User: The target is a thioredoxin-dependent peroxiredoxin from Gemmatimonadota, or possibly one domain of it.

Its sequence is: MSSELPALGSRSPDFSAKASDGSTVSLTELLKNGSVALFFYPGDDTPGCNRQLSAVRDDLADFHAAGIQPFGVNPAGMESHAKYARKFDFNFPLLVDADRAIAAAFGALKDNGTGIQRSVLGIGRDGTICFAVRGAPPPAEVIAALEK

The starting minibinder is: PSPEERERIRERAIAPYREEYEQLRALRAEVKALAKAAGDSEEGRRLQAIIALLSEQILARMRVILALRRQ

Folding the sequences together gives this model.
């Protein structure tokens, strides 16, 4: 997929990835516990990403109250993600998308094949895409869209 | 009305809710700082309850904003 976000109502691509906390997660297992919000961001420890992910951190209780599990997604490796999460006290996982397969599947990969186009994807418990936007919507916007 | 005029009308309707949303978030941030300083105490628990109420009000404003964007 080049640069288009998945259509709302379509079936989400599946994935499995290592997370900043050392665990391995799969979308199938995650959805047993609630809906999922993926925050695709261009780079660890960069100003725009710091602001966006800090807002997710600050509102994590609101995500959880709505039954939503948020995740950052970026190609950087485990050590970079772990440092980033420690530095900013991120209390939610950052997924290691080293081969950019997750970004490509969700339309978050730029045409150059390496850059990440900042995007937020929301996946309902039934595995369908419920939210898909470019940029950095505020956490409350993501929550309101996914709670229905 | 033109597409540009429709956008202006929509933005005028949204603006007061956006302002309330921002004010509520600023207030919640202040209460969160107080709750952190109070720790696990009776005052801290009261502040956590206020945070929960502010969170409900923040989300209520966002729901209205999103509904207006769809018009």
């Amino acid at each position: 997929m080049s640069s288009e976000l998945p259509a709302l109502g379509s079936r989400s691509p599946d994935f499995s990835a290592k997370a900043s906390d050392g665990s391995t997660v799969s979308l199938t297992e995650l959805l047993k516990n609630g809906s999922v919000a993926l925050f695709f961001y261009p780079g660890d420890d960069t100003p725009g990403c710091n602001r966006q992910l800090s807002a997710v951190r600050d509102d994590l209780a609101d995500f959880h109250a709505a039954g939503i599990q948020p995740f950052g997604v970026n190609p950087a490796g485990m050590e970079s993600h772990a440092k980033y999460a420690r530095k900013f006290d991120f209390n939610f996982p950052l997924l290691v998308d080293a081969d950019r397969a997750i970004a490509a599947a969700f339309g978050a990969l730029k045409d150059n094949g390496t850059g990440i186009q900042r995007s937020v994807l929301g996946i309902g418990r039934d595995g369908t895409i419920c939210f898909a936007v470019r940029g950095a919507p505020p956490p409350a916007e993501v929550i309101a869209a996914l709670e229905k | 009305p033109s597409p540009e005029e429709r956008e202006r009308i929509r933005e005028r309707a949204i603006a007061p809710y956006r302002e309330e949303y921002e004010q509520l978030r600023a207030l919640r941030a202040e209460v969160k700082a107080l709750a952190k300083a109070a720790g696990d105490s009776e005052e801290g628990r009261r502040l956590q309850a206020i945070i929960a109420l502010l969170s409900e009000q923040i989300l209520a404003r966002m729901r209205v904003i999103l509904a207006l964007r769809r018009q």

Where does the binder sit?

Model: The site is mostly helical, with an acidic stretch at the target's D58, D59 and D62 and a partly nonpolar patch running from A140 to E147. The binder's first helix offers R25, R28 and K32 to the acidic stretch and Y21 to A140. Its second helix reaches D62 with S55 and meets the patch with L59, M62, R63, L66 and R69. All structures and outcomes here are computed, and none is measured.

User: What does L to E at position 66 do?

Model: It is predicted to impair binding. The binder's L66 rests against the target's E141, and with glutamate there the variant has no reliable placement. The mutation removes a nonpolar surface and puts one acid beside another, and either could be costly.

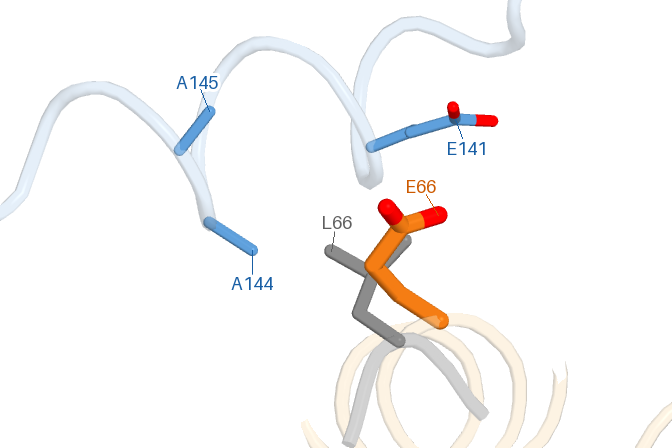
L to E at position 66 near the target's E141, A144 and A145, with the old side chain gray, the new one orange and target residues blue. Each close-up shows one of several predicted models, with close polar atoms joined by dashes; some don't hold up in repeat predictions, and the text doesn't count them.

User: How about R to N at position 28 with R to Q at position 63?

Model: This variant scores far below the running best, still the starting design. The binder's R28 forms salt bridges with the target's D59 and D62, and R63 does so with E147. The shorter, neutral amides cannot form salt bridges, which may be why no dependable complex emerges. The two mutations' effects cannot be separated.

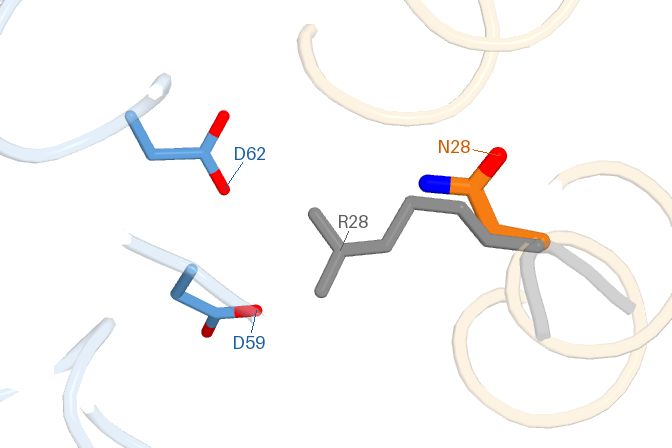
R to N at position 28 by the target's D59 and D62, with the variant overlaid on the earlier design's pose.

User: And L to I at position 59?

Model: That is expected to enhance affinity greatly, and the variant becomes the running best. Leucine touches the target's I143 and A144, while isoleucine keeps those contacts and adds A140. The binder's M62 also gains contact with A144. Isoleucine is similarly hydrophobic but branches closer to the backbone, a shape that seems to fit this patch more snugly.

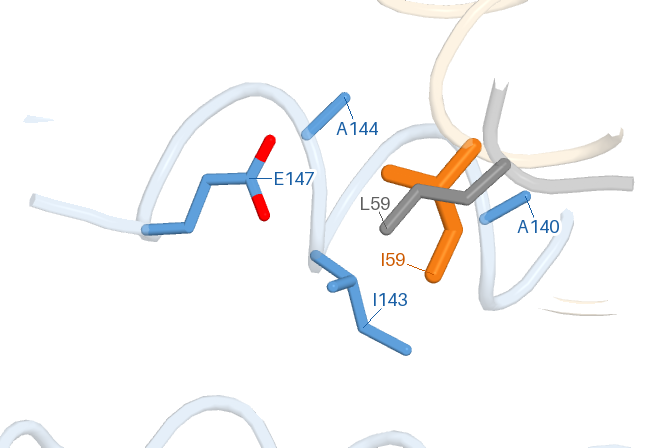
L to I at position 59 among the target's A140, I143, A144 and E147.

User: What happens with A to R at position 37 and I to R at position 59?

Model: Predicted binding is severely impaired. The binder's A37, in the first helix, has no lasting contact with the target, whereas I59 nestles against A140, I143 and A144. With both arginines, the binder's position becomes uncertain. A charge on that nonpolar patch is the likelier cause, though this pair alone cannot establish it.

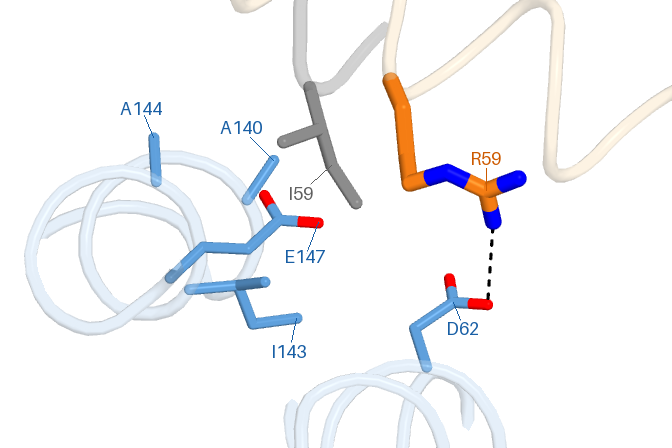
I to R at position 59 with the target's D62, A140, I143, A144 and E147.

User: What about I to R at position 59 alone?

Model: It scores far below the running best and leaves no convincing pose, so this mutation is enough by itself. Although the target has acids nearby, the surface that I59 covers is made of A140, I143 and A144. A long, charged side chain probably fits poorly there and is costly to bury.

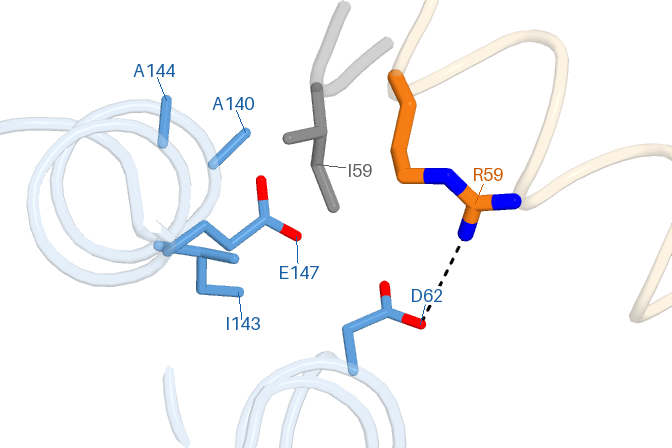
I to R at position 59 on its own, beside the target's D62, A140, I143, A144 and E147.

User: How does S to H at position 55 fare with M to S at position 62?

Model: A large reduction in affinity is expected. The binder's S55 hydrogen-bonds to the target's D62, and the binder's M62 lies across A140, E141 and A144. The variant finds no clear docking position. Histidine may crowd the hydrogen-bonding spot and serine may leave a gap, but neither is tested alone.

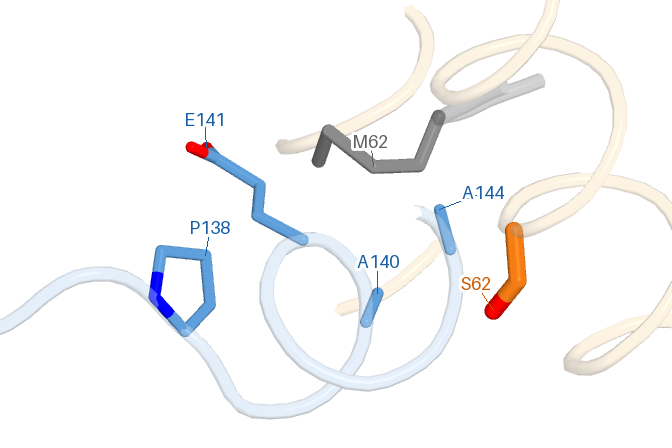
M to S at position 62 near the target's P138, A140, E141 and A144.

User: What comes of L to D at position 66?

Model: The variant falls far below the running best. In that design, L66 touches the target's E141, A144 and A145, and with aspartate the complex cannot be placed reliably. A short acid probably covers the alanines poorly while also repelling E141.

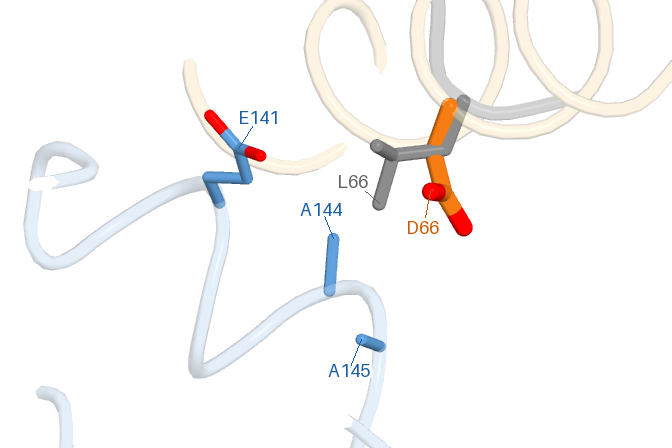
L to D at position 66 by the target's E141, A144 and A145, superimposed on the earlier design's pose.

User: And R to E at position 12 with E to K at position 56?

Model: Together they are predicted to improve binding, and both carry forward in the running best. Position 12 is in the binder's first helix and 56 in its second, and neither touches the target consistently before or after. The contacts do not explain the gain, and neither mutation can take individual credit.

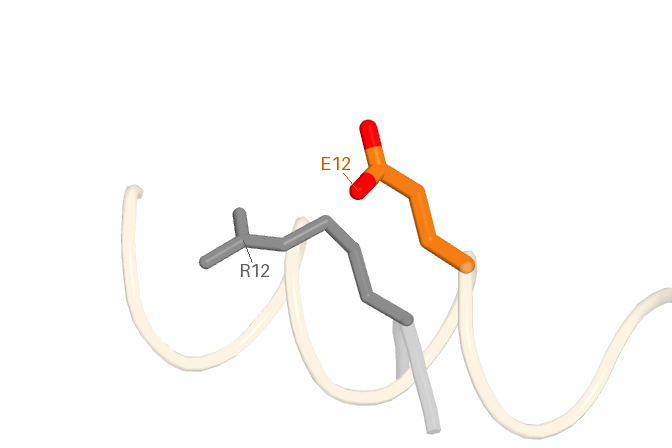
R to E at position 12, with no target residue near enough to draw.

User: What does M to D at position 62 do?

Model: It is predicted to impair binding sharply, leaving no trustworthy pose. The binder's methionine spreads a flexible, nonpolar side chain over the target's A140, E141 and A144. Aspartate is shorter and brings negative charge toward E141. Lost nonpolar coverage is a plausible reason, and it would also fit the variant with serine here.

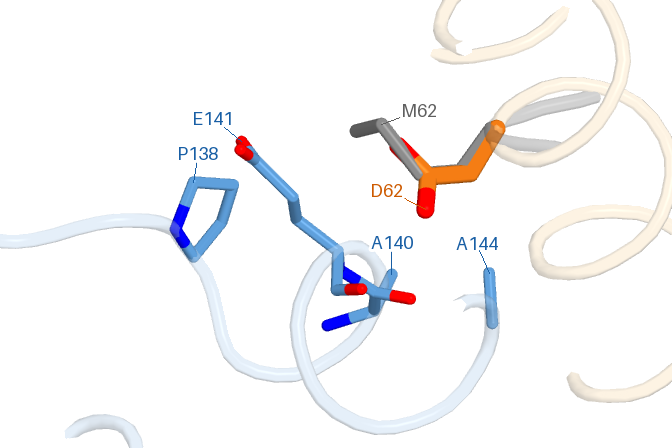
M to D at position 62, overlaid on the earlier design's pose, with the target's P138, A140, E141 and A144.

User: How about S to Y at position 55 with L to K at position 66?

Model: That combination scores far below the running best. The binder's S55 bonds to the target's D62 and L66 leans on E141, but the variant has no settled arrangement. Tyrosine may be too bulky, and lysine gives up leucine's nonpolar tip even though its charge complements E141. Either or both could be responsible.

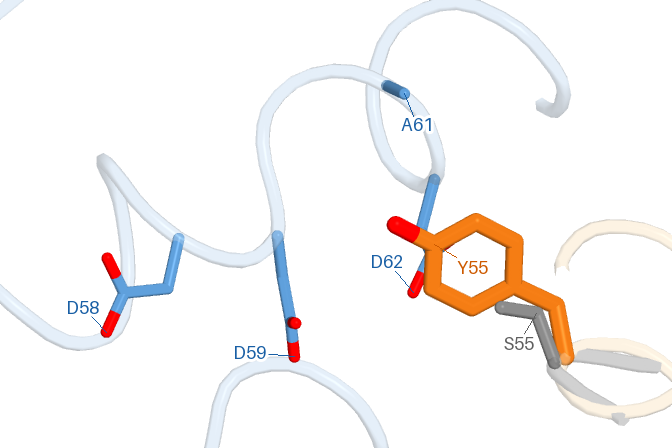
S to Y at position 55 near the target's D58, D59, A61 and D62, shown on the earlier design's pose.

User: What about L to N at position 66?

Model: Affinity is expected to be reduced. Where leucine presses against the target's E141, asparagine only grazes E141, A144 and A145. Since asparagine is neutral, repulsion cannot explain every loss at this position. The common thread appears to be the removal of leucine's hydrophobic bulk.

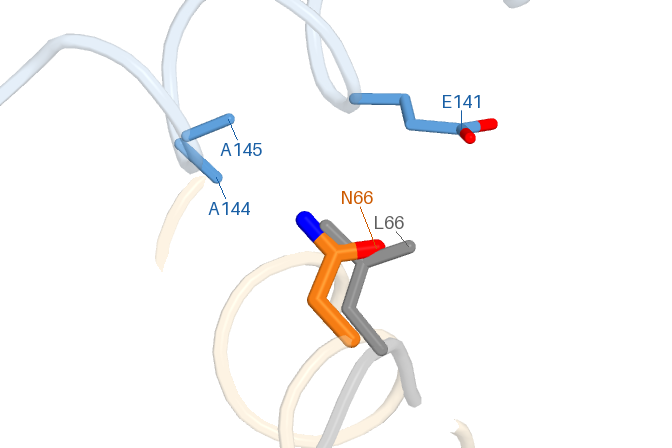
L to N at position 66 beside the target's E141, A144 and A145.

User: What is the effect of K to R at position 32?

Model: It scores above the running best and takes its place. By this stage, the binder's K32 has a hydrogen bond to the backbone of the target's D58 and a salt bridge with D59. Arginine keeps both and also lies against D58, probably helped by its broad, flat guanidinium group. Elsewhere, the binder's I59 regains contact with A140, and L66 with A144.

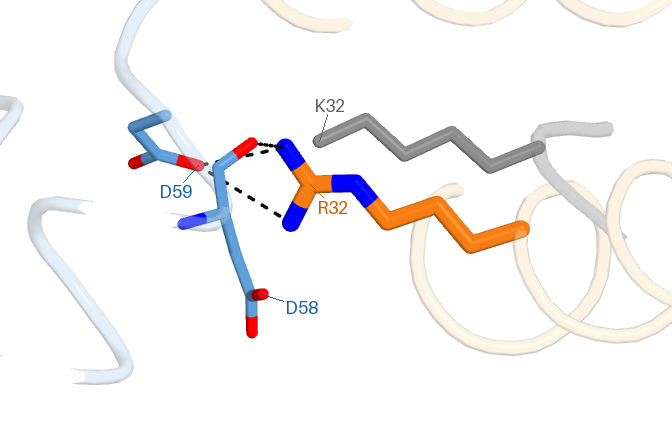
K to R at position 32 with the target's D58 and D59.

User: And E to Q at position 7 with L to Q at position 34?

Model: Predicted binding is essentially unchanged, so the running best stays. Both positions lie in the binder's first helix, and neither engages the target with its old or new side chain, which probably explains the tolerance.

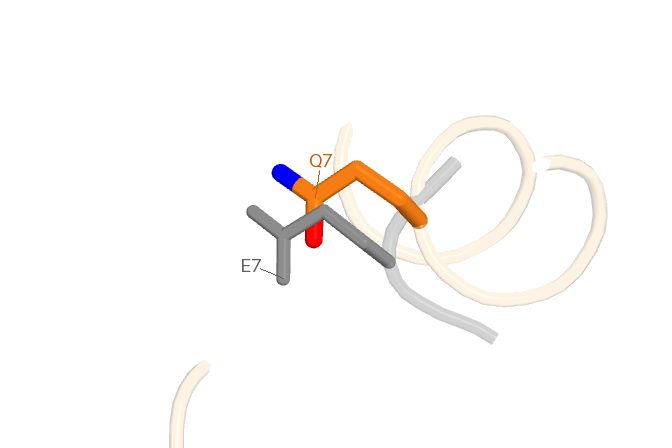
E to Q at position 7, with no target residue within drawing range.

User: How does E to D at position 22 fare?

Model: It scores about level with the running best and is not kept. This first-helix position stays negatively charged and makes no persistent target contact in either form. The binder's L66 loses its contact with the target's A144, at no evident cost.

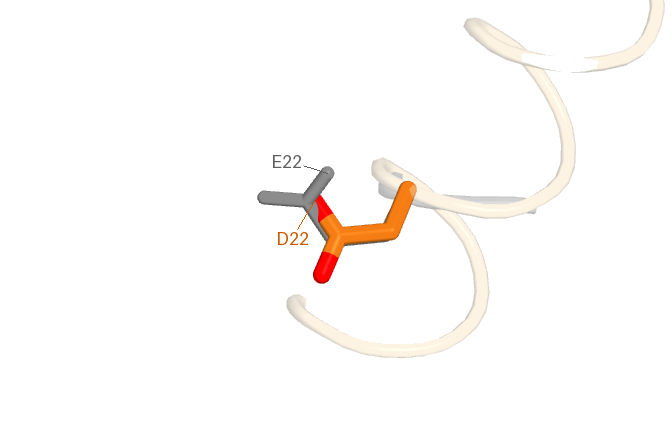
E to D at position 22, where no target residue is close enough to show.

User: What happens with R to I at position 32 and R to L at position 63?

Model: The pair is expected to reduce affinity greatly, and no credible pose remains. The binder's R32 engages the target's D58 and D59, while R63 bonds to the backbone of A144 and pairs with E147. Nonpolar side chains can supply neither the hydrogen bonds nor the salt bridges. That likely explains the loss, though each mutation's share is unknown.

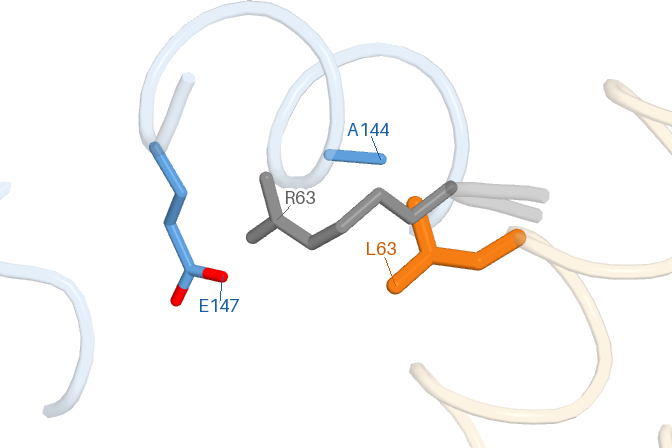
R to L at position 63 near the target's A144 and E147.

User: What about R to E at position 28 with L to Q at position 66?

Model: Binding is predicted to be heavily impaired, with the binder's placement unresolved. Glutamate reverses the charge that R28 offers the target's D59 and D62. Glutamine puts a polar group where L66 covers E141, A144 and A145. Both plausibly contribute, but this variant does not distinguish them.

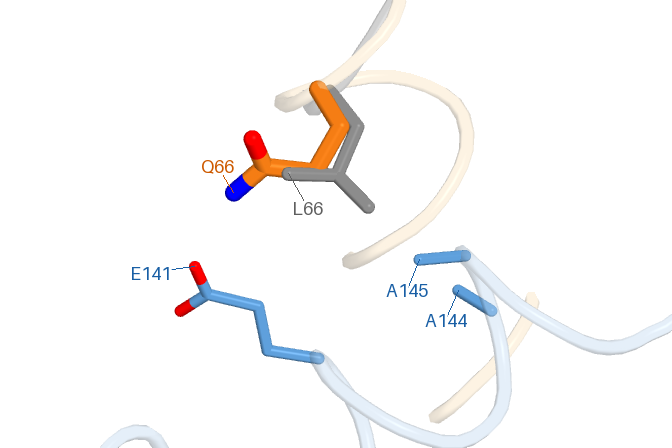
L to Q at position 66 by the target's E141, A144 and A145, laid over the earlier design's pose.

User: And D to S at position 40?

Model: Expected affinity stays about the same, and the mutation is not adopted. Position 40 is in a binder loop and has no stable target contact as either residue, so its charge seems to matter little.

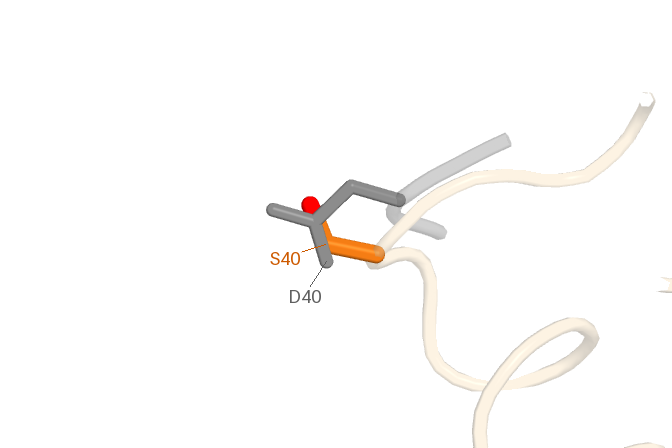
D to S at position 40, with no target residue nearby to draw.

User: Which design is best overall?

Model: It is the one combining R to E at position 12, K to R at position 32, E to K at position 56 and L to I at position 59. It scores far above the starting design, and its interface is predicted with confidence.

Its sequence is: PSPEERERIREEAIAPYREEYEQLRALRAEVRALAKAAGDSEEGRRLQAIIALLSKQIIARMRVILALRRQ

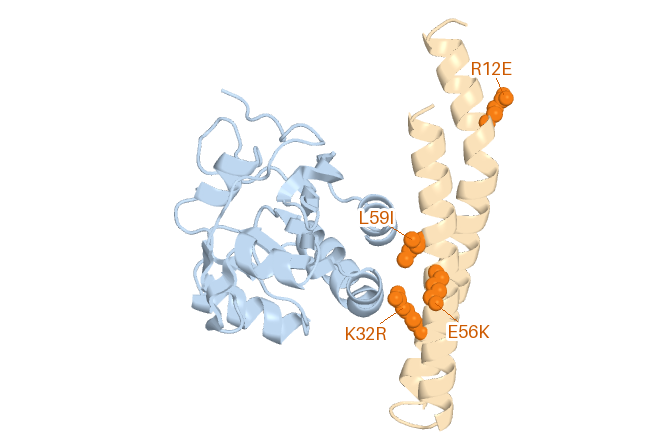
The whole final complex, with the target pale blue, the binder pale orange and side chains that differ from the start as orange spheres.

User: What does this target want from a binder?

Model: The predictions favor a nonpolar core bordered by positive charges. On the binder's second helix, I59, M62 and L66 cover the target's A140, E141, I143, A144 and A145. Isoleucine is strongly preferred over leucine at 59, and methionine at 62 and leucine at 66 outdo the replacements tried alone.

Around that core, the binder's R28 pairs with the target's D59 and D62, R32 with D58 and D59, R63 with E147 and R69 with E141. The small S55 hydrogen-bonds to the target's D62. Arginine is favored over lysine at 32. The evidence for R28, S55 and R63 comes only from paired mutations, and R69 is never varied.

The predictions argue against polar or charged side chains at binder positions 59, 62 and 66, even with target acids close by. More tentatively, they disfavor bulky rings at 55 and the loss of positive charge at 28, 32 and 63.